User: What surface does this antibody Fv cover on its target, 4a-hydroxytetrahydrobiopterin dehydratase from Synechococcales?

Target: MEQPWTKRQRPDRLERRIEFADYESTRLFLERLNELSEQHQRYPDISFGRTYVNLTLRAEPDDNPLGDAEFSFATAVDALGN

Starting antibody: VH: QVQLQQSGPRLVRPSQTLSLTCAISGDSGSLSIKYLSWIRQSPSRGLEWLGRTGRKSPSGNYYAVSVKSRITVNPDTSRNQFTLQLNSVTPEDTALYYCARRVLDIETLTPDVYWGQGTLVTVSS VL: QSALTQPASVSGSPGQSITISCTGTSSDIGNSWFVSWYQQHPDKAPKVLLYDVSDRPSGVSSRFSGSKSGNTASLTISGLQAEDQADYHCSSWESSYTTVFGGGTKLTVL

Reply: It covers the strand running from target Asp45 to Phe48, neighbouring strands and loops, and a helical face bearing Tyr23 and Leu30. All structures and outcomes here are model predictions, untested by experiment. Numbering is sequential along each chain and follows no antibody scheme. Each candidate is compared with the baseline, the best design so far.

User: Light-chain Trp33 in CDR-L1 only grazes target Arg17. Should W33D be avoided?

Reply: Not necessarily; it is predicted to be neutral, so the baseline stays. The aspartate forms a salt bridge with Arg17, but the cost of stripping water from both charges may offset their attraction.

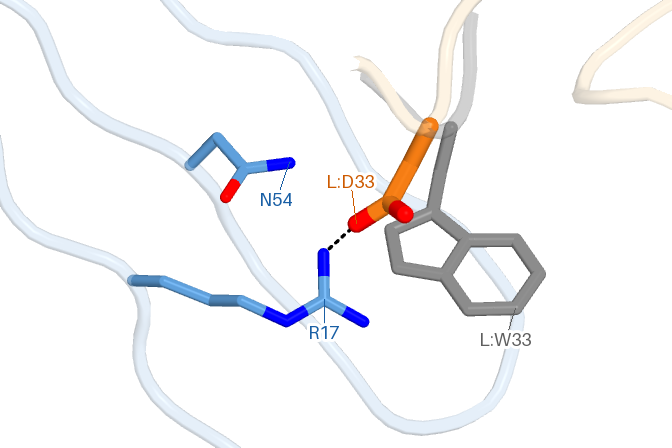
Light-chain W33D, with the old side chain gray, the new one orange, and target Arg17 and Asn54 blue. In every panel, a dashed line is a polar contact in that particular model; the text follows the consensus of the predictions, so the two can differ.

User: Heavy-chain Gly60 in CDR-H2 brushes target Arg58. Is a candidate combining G60S with light-chain W33D predicted to bind more strongly?

Reply: No, it appears comparable, and neither mutation is kept. The salt bridge to target Arg17 forms again, while the serine only skims target Arg58 and Glu60, apparently adding little.

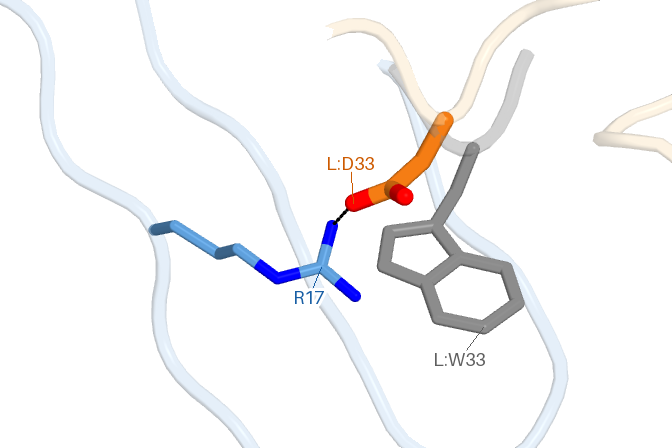
Light-chain W33D beside target Arg17.

User: Heavy-chain Arg55 rests against target Tyr43 and hydrogen-bonds to the Pro44 backbone, while light-chain Trp93 has no lasting contact. Is binding lower or higher after heavy-chain R55D with light-chain W93H?

Reply: Neither; it is computed to be essentially the same, and the baseline stands. Neither new residue holds a target contact, and heavy-chain Tyr62 loses its hydrogen bond to target Arg58. Gains elsewhere may compensate, including a salt bridge from heavy-chain Lys56 to target Glu38.

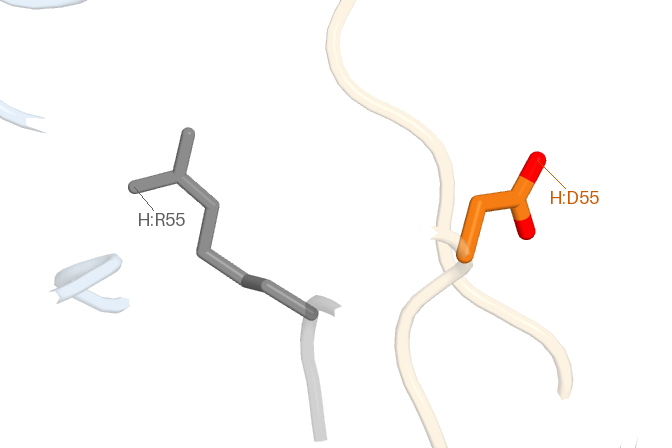
Heavy-chain R55D, with no target residue near enough to be drawn.

User: Heavy-chain Ser59 skims the target loop from Glu60 to Asp62, and heavy-chain Leu104 in CDR-H3 lies against target Phe48. Does S59T with L104I help or hurt?

Reply: It hurts in the prediction. No reliable placement of the antibody emerges, so contacts cannot explain why. Both new side chains branch next to the backbone, which might strain their loops, but their effects cannot be separated.

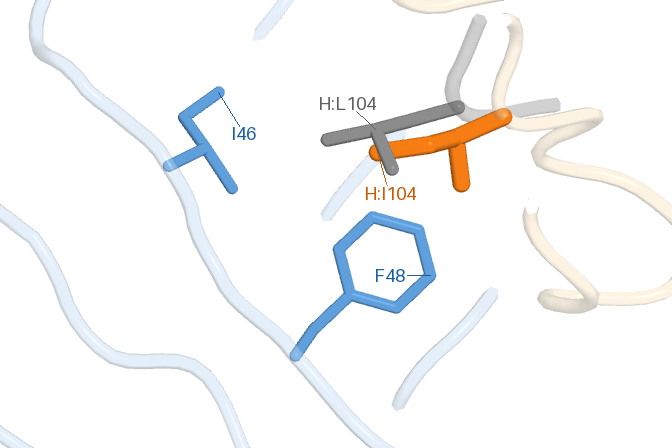
Heavy-chain L104I with target Ile46 and Phe48.

User: Heavy-chain Tyr35 in CDR-H1 hydrogen-bonds to the backbone of target Ile46, and heavy-chain Thr110 lightly touches target Phe48 and Arg50. What happens to binding with Y35I and T110F?

Reply: Predicted binding deteriorates, and the complex is too uncertain to read. Isoleucine cannot supply the tyrosine's hydrogen bond, and phenylalanine may crowd CDR-H3; either could be responsible.

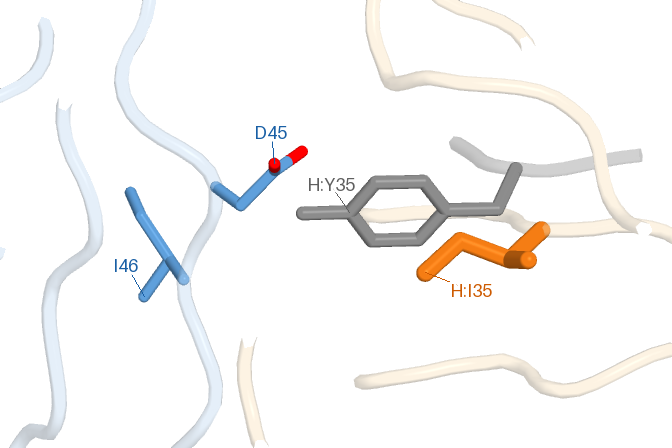
Heavy-chain Y35I with target Asp45 and Ile46.

User: Light-chain Tyr97 in CDR-L3 sits against target Pro11. Should Y97E, paired with light-chain W33D near target Arg17, be avoided?

Reply: Yes, modelled binding drops, with no dependable docking arrangement. Since W33D alone is neutral on this baseline, suspicion falls on Y97E, which trades an aromatic packing surface for a negative charge.

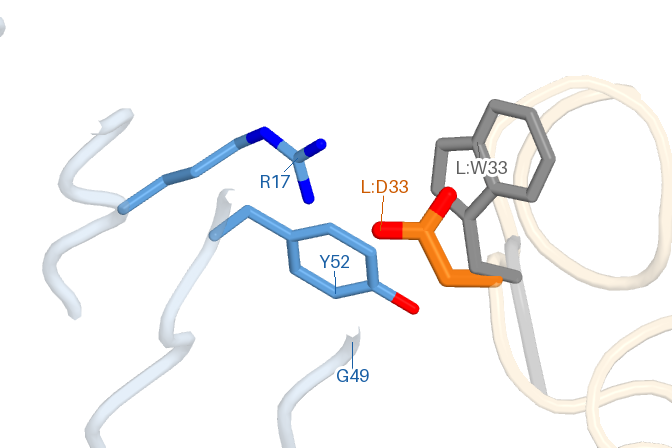
Light-chain W33D with target Arg17, Gly49 and Tyr52, overlaid on the baseline pose.

User: Heavy-chain Ile106 meets Leu30 on the target helix. Is I106L, together with heavy-chain Y35A at the contact with target Ile46, predicted to bind more strongly?

Reply: No, it appears to bind more weakly, and the antibody's position is unresolved. Losing the tyrosine's ring and hydroxyl seems a likelier cause than exchanging two similar hydrophobic residues, though neither mutation is isolated.

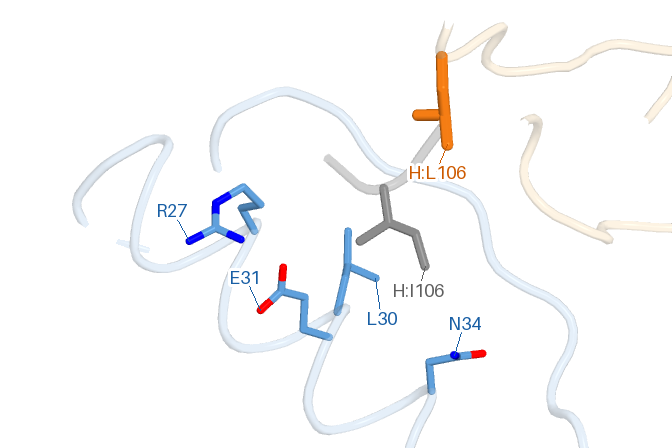
Heavy-chain I106L with target Arg27, Leu30, Glu31 and Asn34, overlaid on the baseline pose.

User: Is binding lower or higher after heavy-chain Y35F alone, at that same contact with the target Ile46 backbone?

Reply: Lower, by prediction, again without a trustworthy pose. Phenylalanine lacks only the hydroxyl, which suggests that the hydrogen bond helps position the antibody on this strand. That also fits the isoleucine and alanine candidates. The starting design remains the baseline.

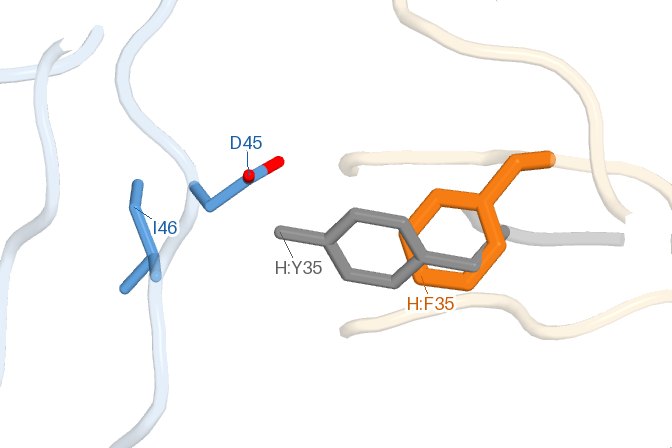
Heavy-chain Y35F with target Asp45 and Ile46.

User: Heavy-chain Asp105 makes glancing contact with target Phe48, as heavy-chain Gly60 does with target Arg58. Does G60S with D105S help or hurt?

Reply: It helps predicted binding, and both mutations enter the baseline. Heavy-chain Ser60 makes a backbone hydrogen bond to Arg58, while heavy-chain Ser105 still only grazes Phe48. Serine may steady CDR-H2, and removing a charge beside a hydrophobic ring may ease burial. G60S brings no gain alongside light-chain W33D, so it cannot take sole credit.

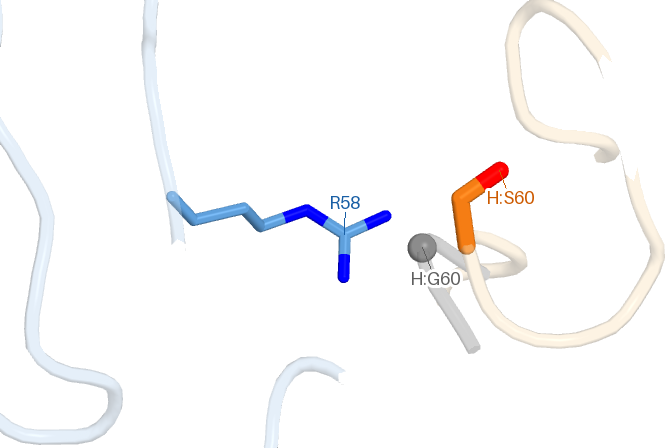
Heavy-chain G60S beside target Arg58.

User: Heavy-chain Arg55 contacts target Tyr43 and the Pro44 backbone. What happens when the antibody carries R55Q?

Reply: Binding is expected to deteriorate, so arginine stays. Glutamine keeps the Tyr43 packing but loses the hydrogen bond to Pro44. That loss may matter here, whereas the neutral R55D candidate has a second mutation and new contacts that could mask it.

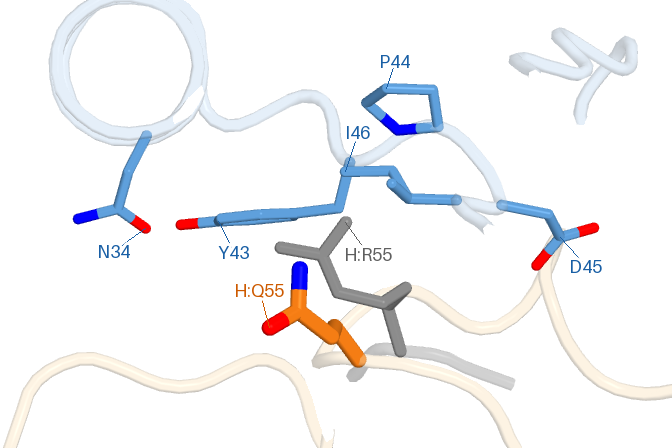
Heavy-chain R55Q with target Tyr43, Pro44 and their neighbours.

User: In this baseline, light-chain Glu94 just reaches target Glu15, and light-chain Ser96 brushes target Arg13. Should E94L with S96T be avoided?

Reply: No, the pair boosts predicted binding and joins the baseline. The leucine has no stable target contact, and the threonine skims target Pro11 and Arg13. Nearby, light-chain Tyr97 gains packing with target Ser47 and a hydrogen bond to its backbone, while light-chain Trp33 and Phe34 lose some packing. Relief of repulsion from Glu15, or a resettled CDR-L3, could explain the gain.

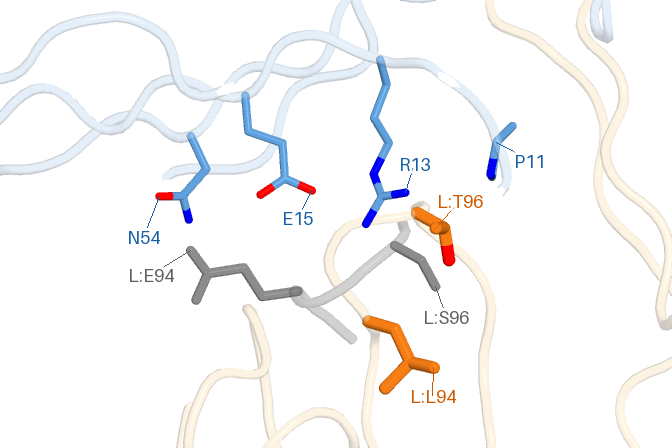
Light-chain S96T and E94L with target Pro11, Arg13, Glu15 and Asn54.

User: Light-chain Trp33 now rests on target Asn54, and light-chain Ser95 hydrogen-bonds to target Glu15. Is the W33E plus S95D candidate predicted to bind more strongly?

Reply: No, it appears weaker and is dropped. The glutamate forms a salt bridge with target Arg17 and a hydrogen bond to target Tyr52. However, the aspartate loses the Glu15 bond, and light-chain Asp52 and Tyr97 each lose a hydrogen bond too. Placing an acid near Glu15 may outweigh the gains.

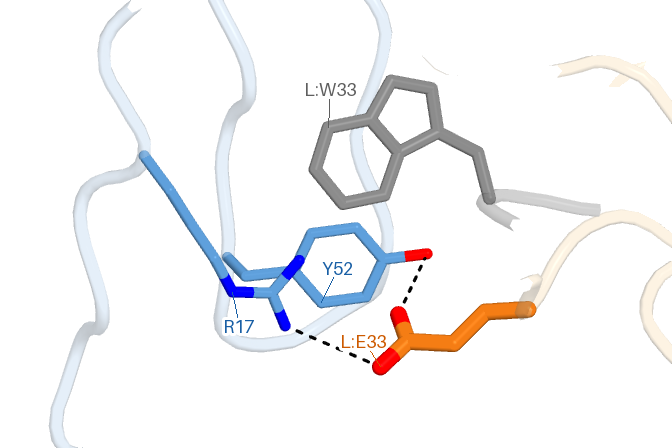
Light-chain W33E with target Arg17 and Tyr52.

User: Light-chain Asp55 in CDR-L2 has no persistent contact with the target. Is binding lower or higher after D55E?

Reply: Lower in the model, so aspartate stays. Glutamate makes no lasting contact either, and light-chain Phe34 gains packing against target Ser47. The contacts do not explain this result.

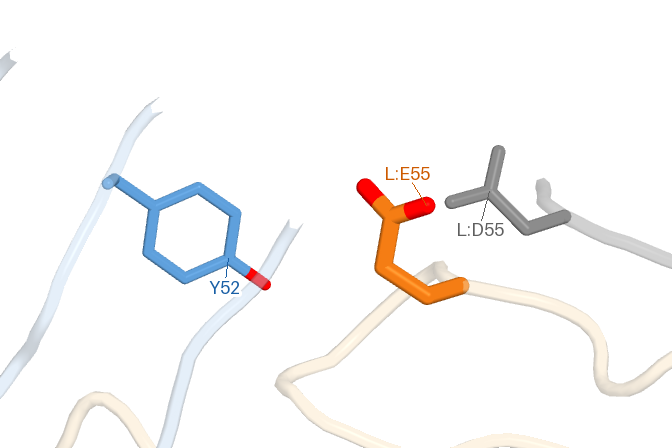
Light-chain D55E with target Tyr52.

User: With light-chain Trp33 lying against target Asn54, does W33D alone help or hurt the current baseline?

Reply: It helps greatly in the prediction and is carried forward. The aspartate pairs with target Arg17 and nestles against target Tyr52. Two light-chain hydrogen bonds disappear, but packing grows elsewhere, including heavy-chain Leu31 against target Glu31 and heavy-chain Ser59 against target Pro61. The same salt bridge brings no benefit in the starting design, so the intervening mutations probably let the wider interface settle more favorably around it.

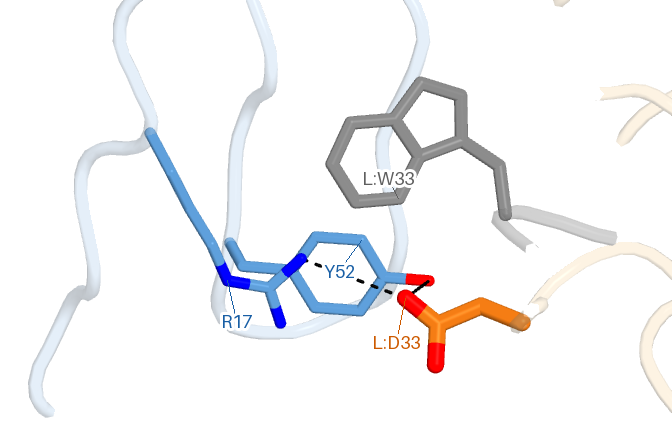
Light-chain W33D with target Arg17 and Tyr52.

User: Heavy-chain Arg52 in CDR-H2 forms a salt bridge with target Asp45. What happens to binding with R52G?

Reply: Predicted binding deteriorates sharply. Glycine has no side chain to reach Asp45, and heavy-chain Leu31, heavy-chain Ser59 and light-chain Tyr97 each lose a packing contact. The charge pair probably anchors the surrounding interface.

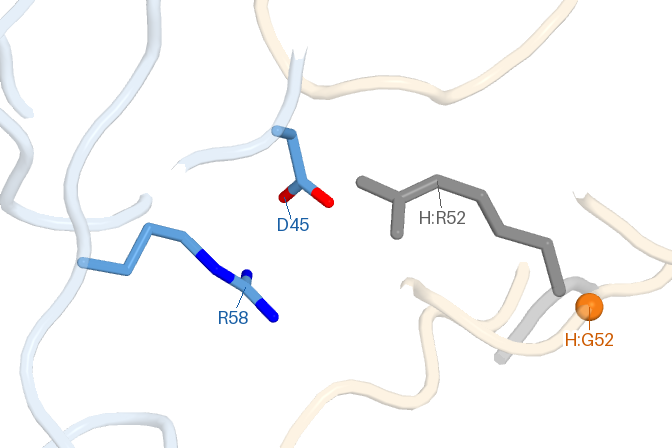
Heavy-chain R52G with target Asp45 and Arg58.

User: Heavy-chain Ser59 lies against target Pro61, and heavy-chain Leu109 tucks among target Tyr23, Thr26, Arg27, Phe48 and Arg50. Should S59M with L109V be avoided?

Reply: Yes, computed binding drops steeply. Methionine loses the Pro61 contact, and valine retains only Arg50, although neighbouring CDR-H3 residues pick up contacts. Valine is probably too short to fill the space between helix and strand, but S59M may share the blame.

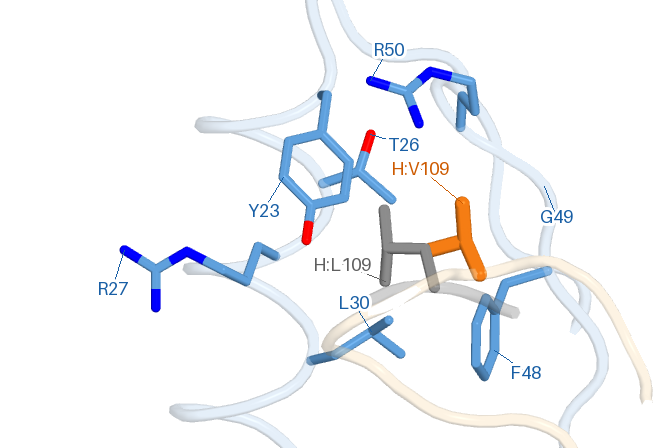
Heavy-chain L109V with target Tyr23, Thr26, Arg27, Phe48, Arg50 and nearby residues.

User: Heavy-chain Leu31 leans on target Glu31 and Asn34. Light-chain Tyr97 now covers target Asp45, Ile46, Ser47 and Thr56 and hydrogen-bonds to the Asn54 backbone. Is heavy-chain L31S with light-chain Y97E predicted to bind more strongly?

Reply: No, it appears to bind far more weakly. Serine loses hold of the helix. Glutamate hydrogen-bonds to Thr56 but covers less of the strand and brings its negative charge close to Asp45. Lost packing and repulsion plausibly both contribute, consistent with the earlier Y97E candidate.

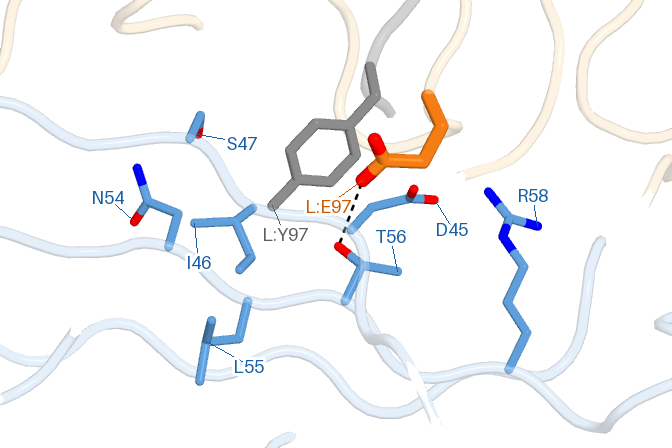
Light-chain Y97E with target Asp45, Ile46, Ser47, Asn54, Thr56 and their neighbours.

User: Heavy-chain Arg52 pairs with target Asp45, and heavy-chain Ser60 has its backbone hydrogen bond to target Arg58. Is binding lower or higher after R52N with S60E?

Reply: Much lower, according to the model, which finds no convincing pose. Neutral asparagine cannot replace the salt bridge, a likely cause given R52G, though the glutamate's share is unknown.

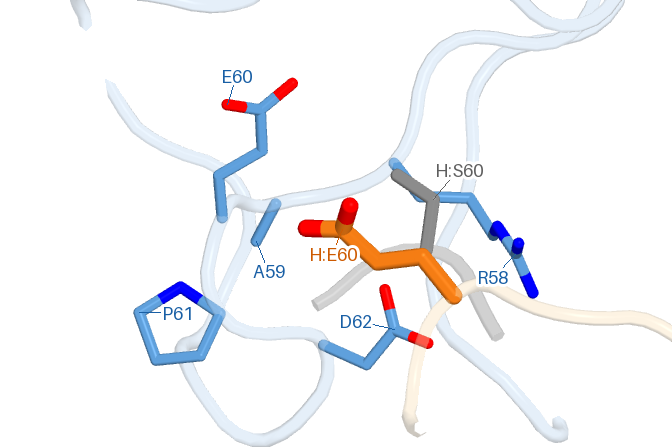
Heavy-chain S60E with the target loop from Arg58 to Asp62.

User: Which design comes out best overall?

Reply: The baseline carrying heavy-chain G60S and D105S with light-chain W33D, E94L and S96T. It is predicted to bind far better than the start, with a confidently modelled interface.

Its sequences are: VH: QVQLQQSGPRLVRPSQTLSLTCAISGDSGSLSIKYLSWIRQSPSRGLEWLGRTGRKSPSSNYYAVSVKSRITVNPDTSRNQFTLQLNSVTPEDTALYYCARRVLSIETLTPDVYWGQGTLVTVSS VL: QSALTQPASVSGSPGQSITISCTGTSSDIGNSDFVSWYQQHPDKAPKVLLYDVSDRPSGVSSRFSGSKSGNTASLTISGLQAEDQADYHCSSWLSTYTTVFGGGTKLTVL

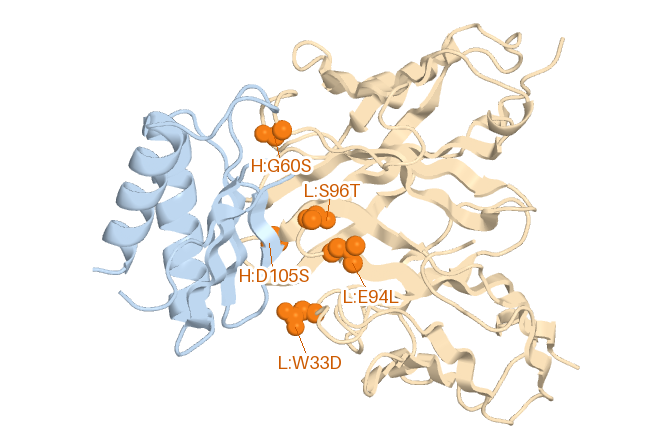
The whole final complex, with the target pale blue, the antibody pale orange and the mutated side chains as orange spheres.

User: What does this target want from a binder?

Reply: The predictions favor precise polar partners around the target's Asp45 strand. These are a positive heavy-chain Arg52 for Asp45, the hydroxyl of heavy-chain Tyr35 for the Ile46 backbone and, less decisively, heavy-chain Arg55 for the Pro44 backbone.

Around them, they favor hydrophobic and aromatic packing: heavy-chain Leu104 on target Phe48, heavy-chain Leu109 between helix and strand, heavy-chain Leu31 on the helix, and light-chain Tyr97 across the strands. The evidence for these comes from paired mutations.

At the edges, they favor small neutral serines at heavy-chain 60 and 105, with leucine and threonine at light-chain 94 and 96. In that setting, they also favor aspartate at light-chain 33, facing target Arg17. They argue against removing the polar anchors, shortening the packed leucines, or placing acids beside target Asp45 or Glu15.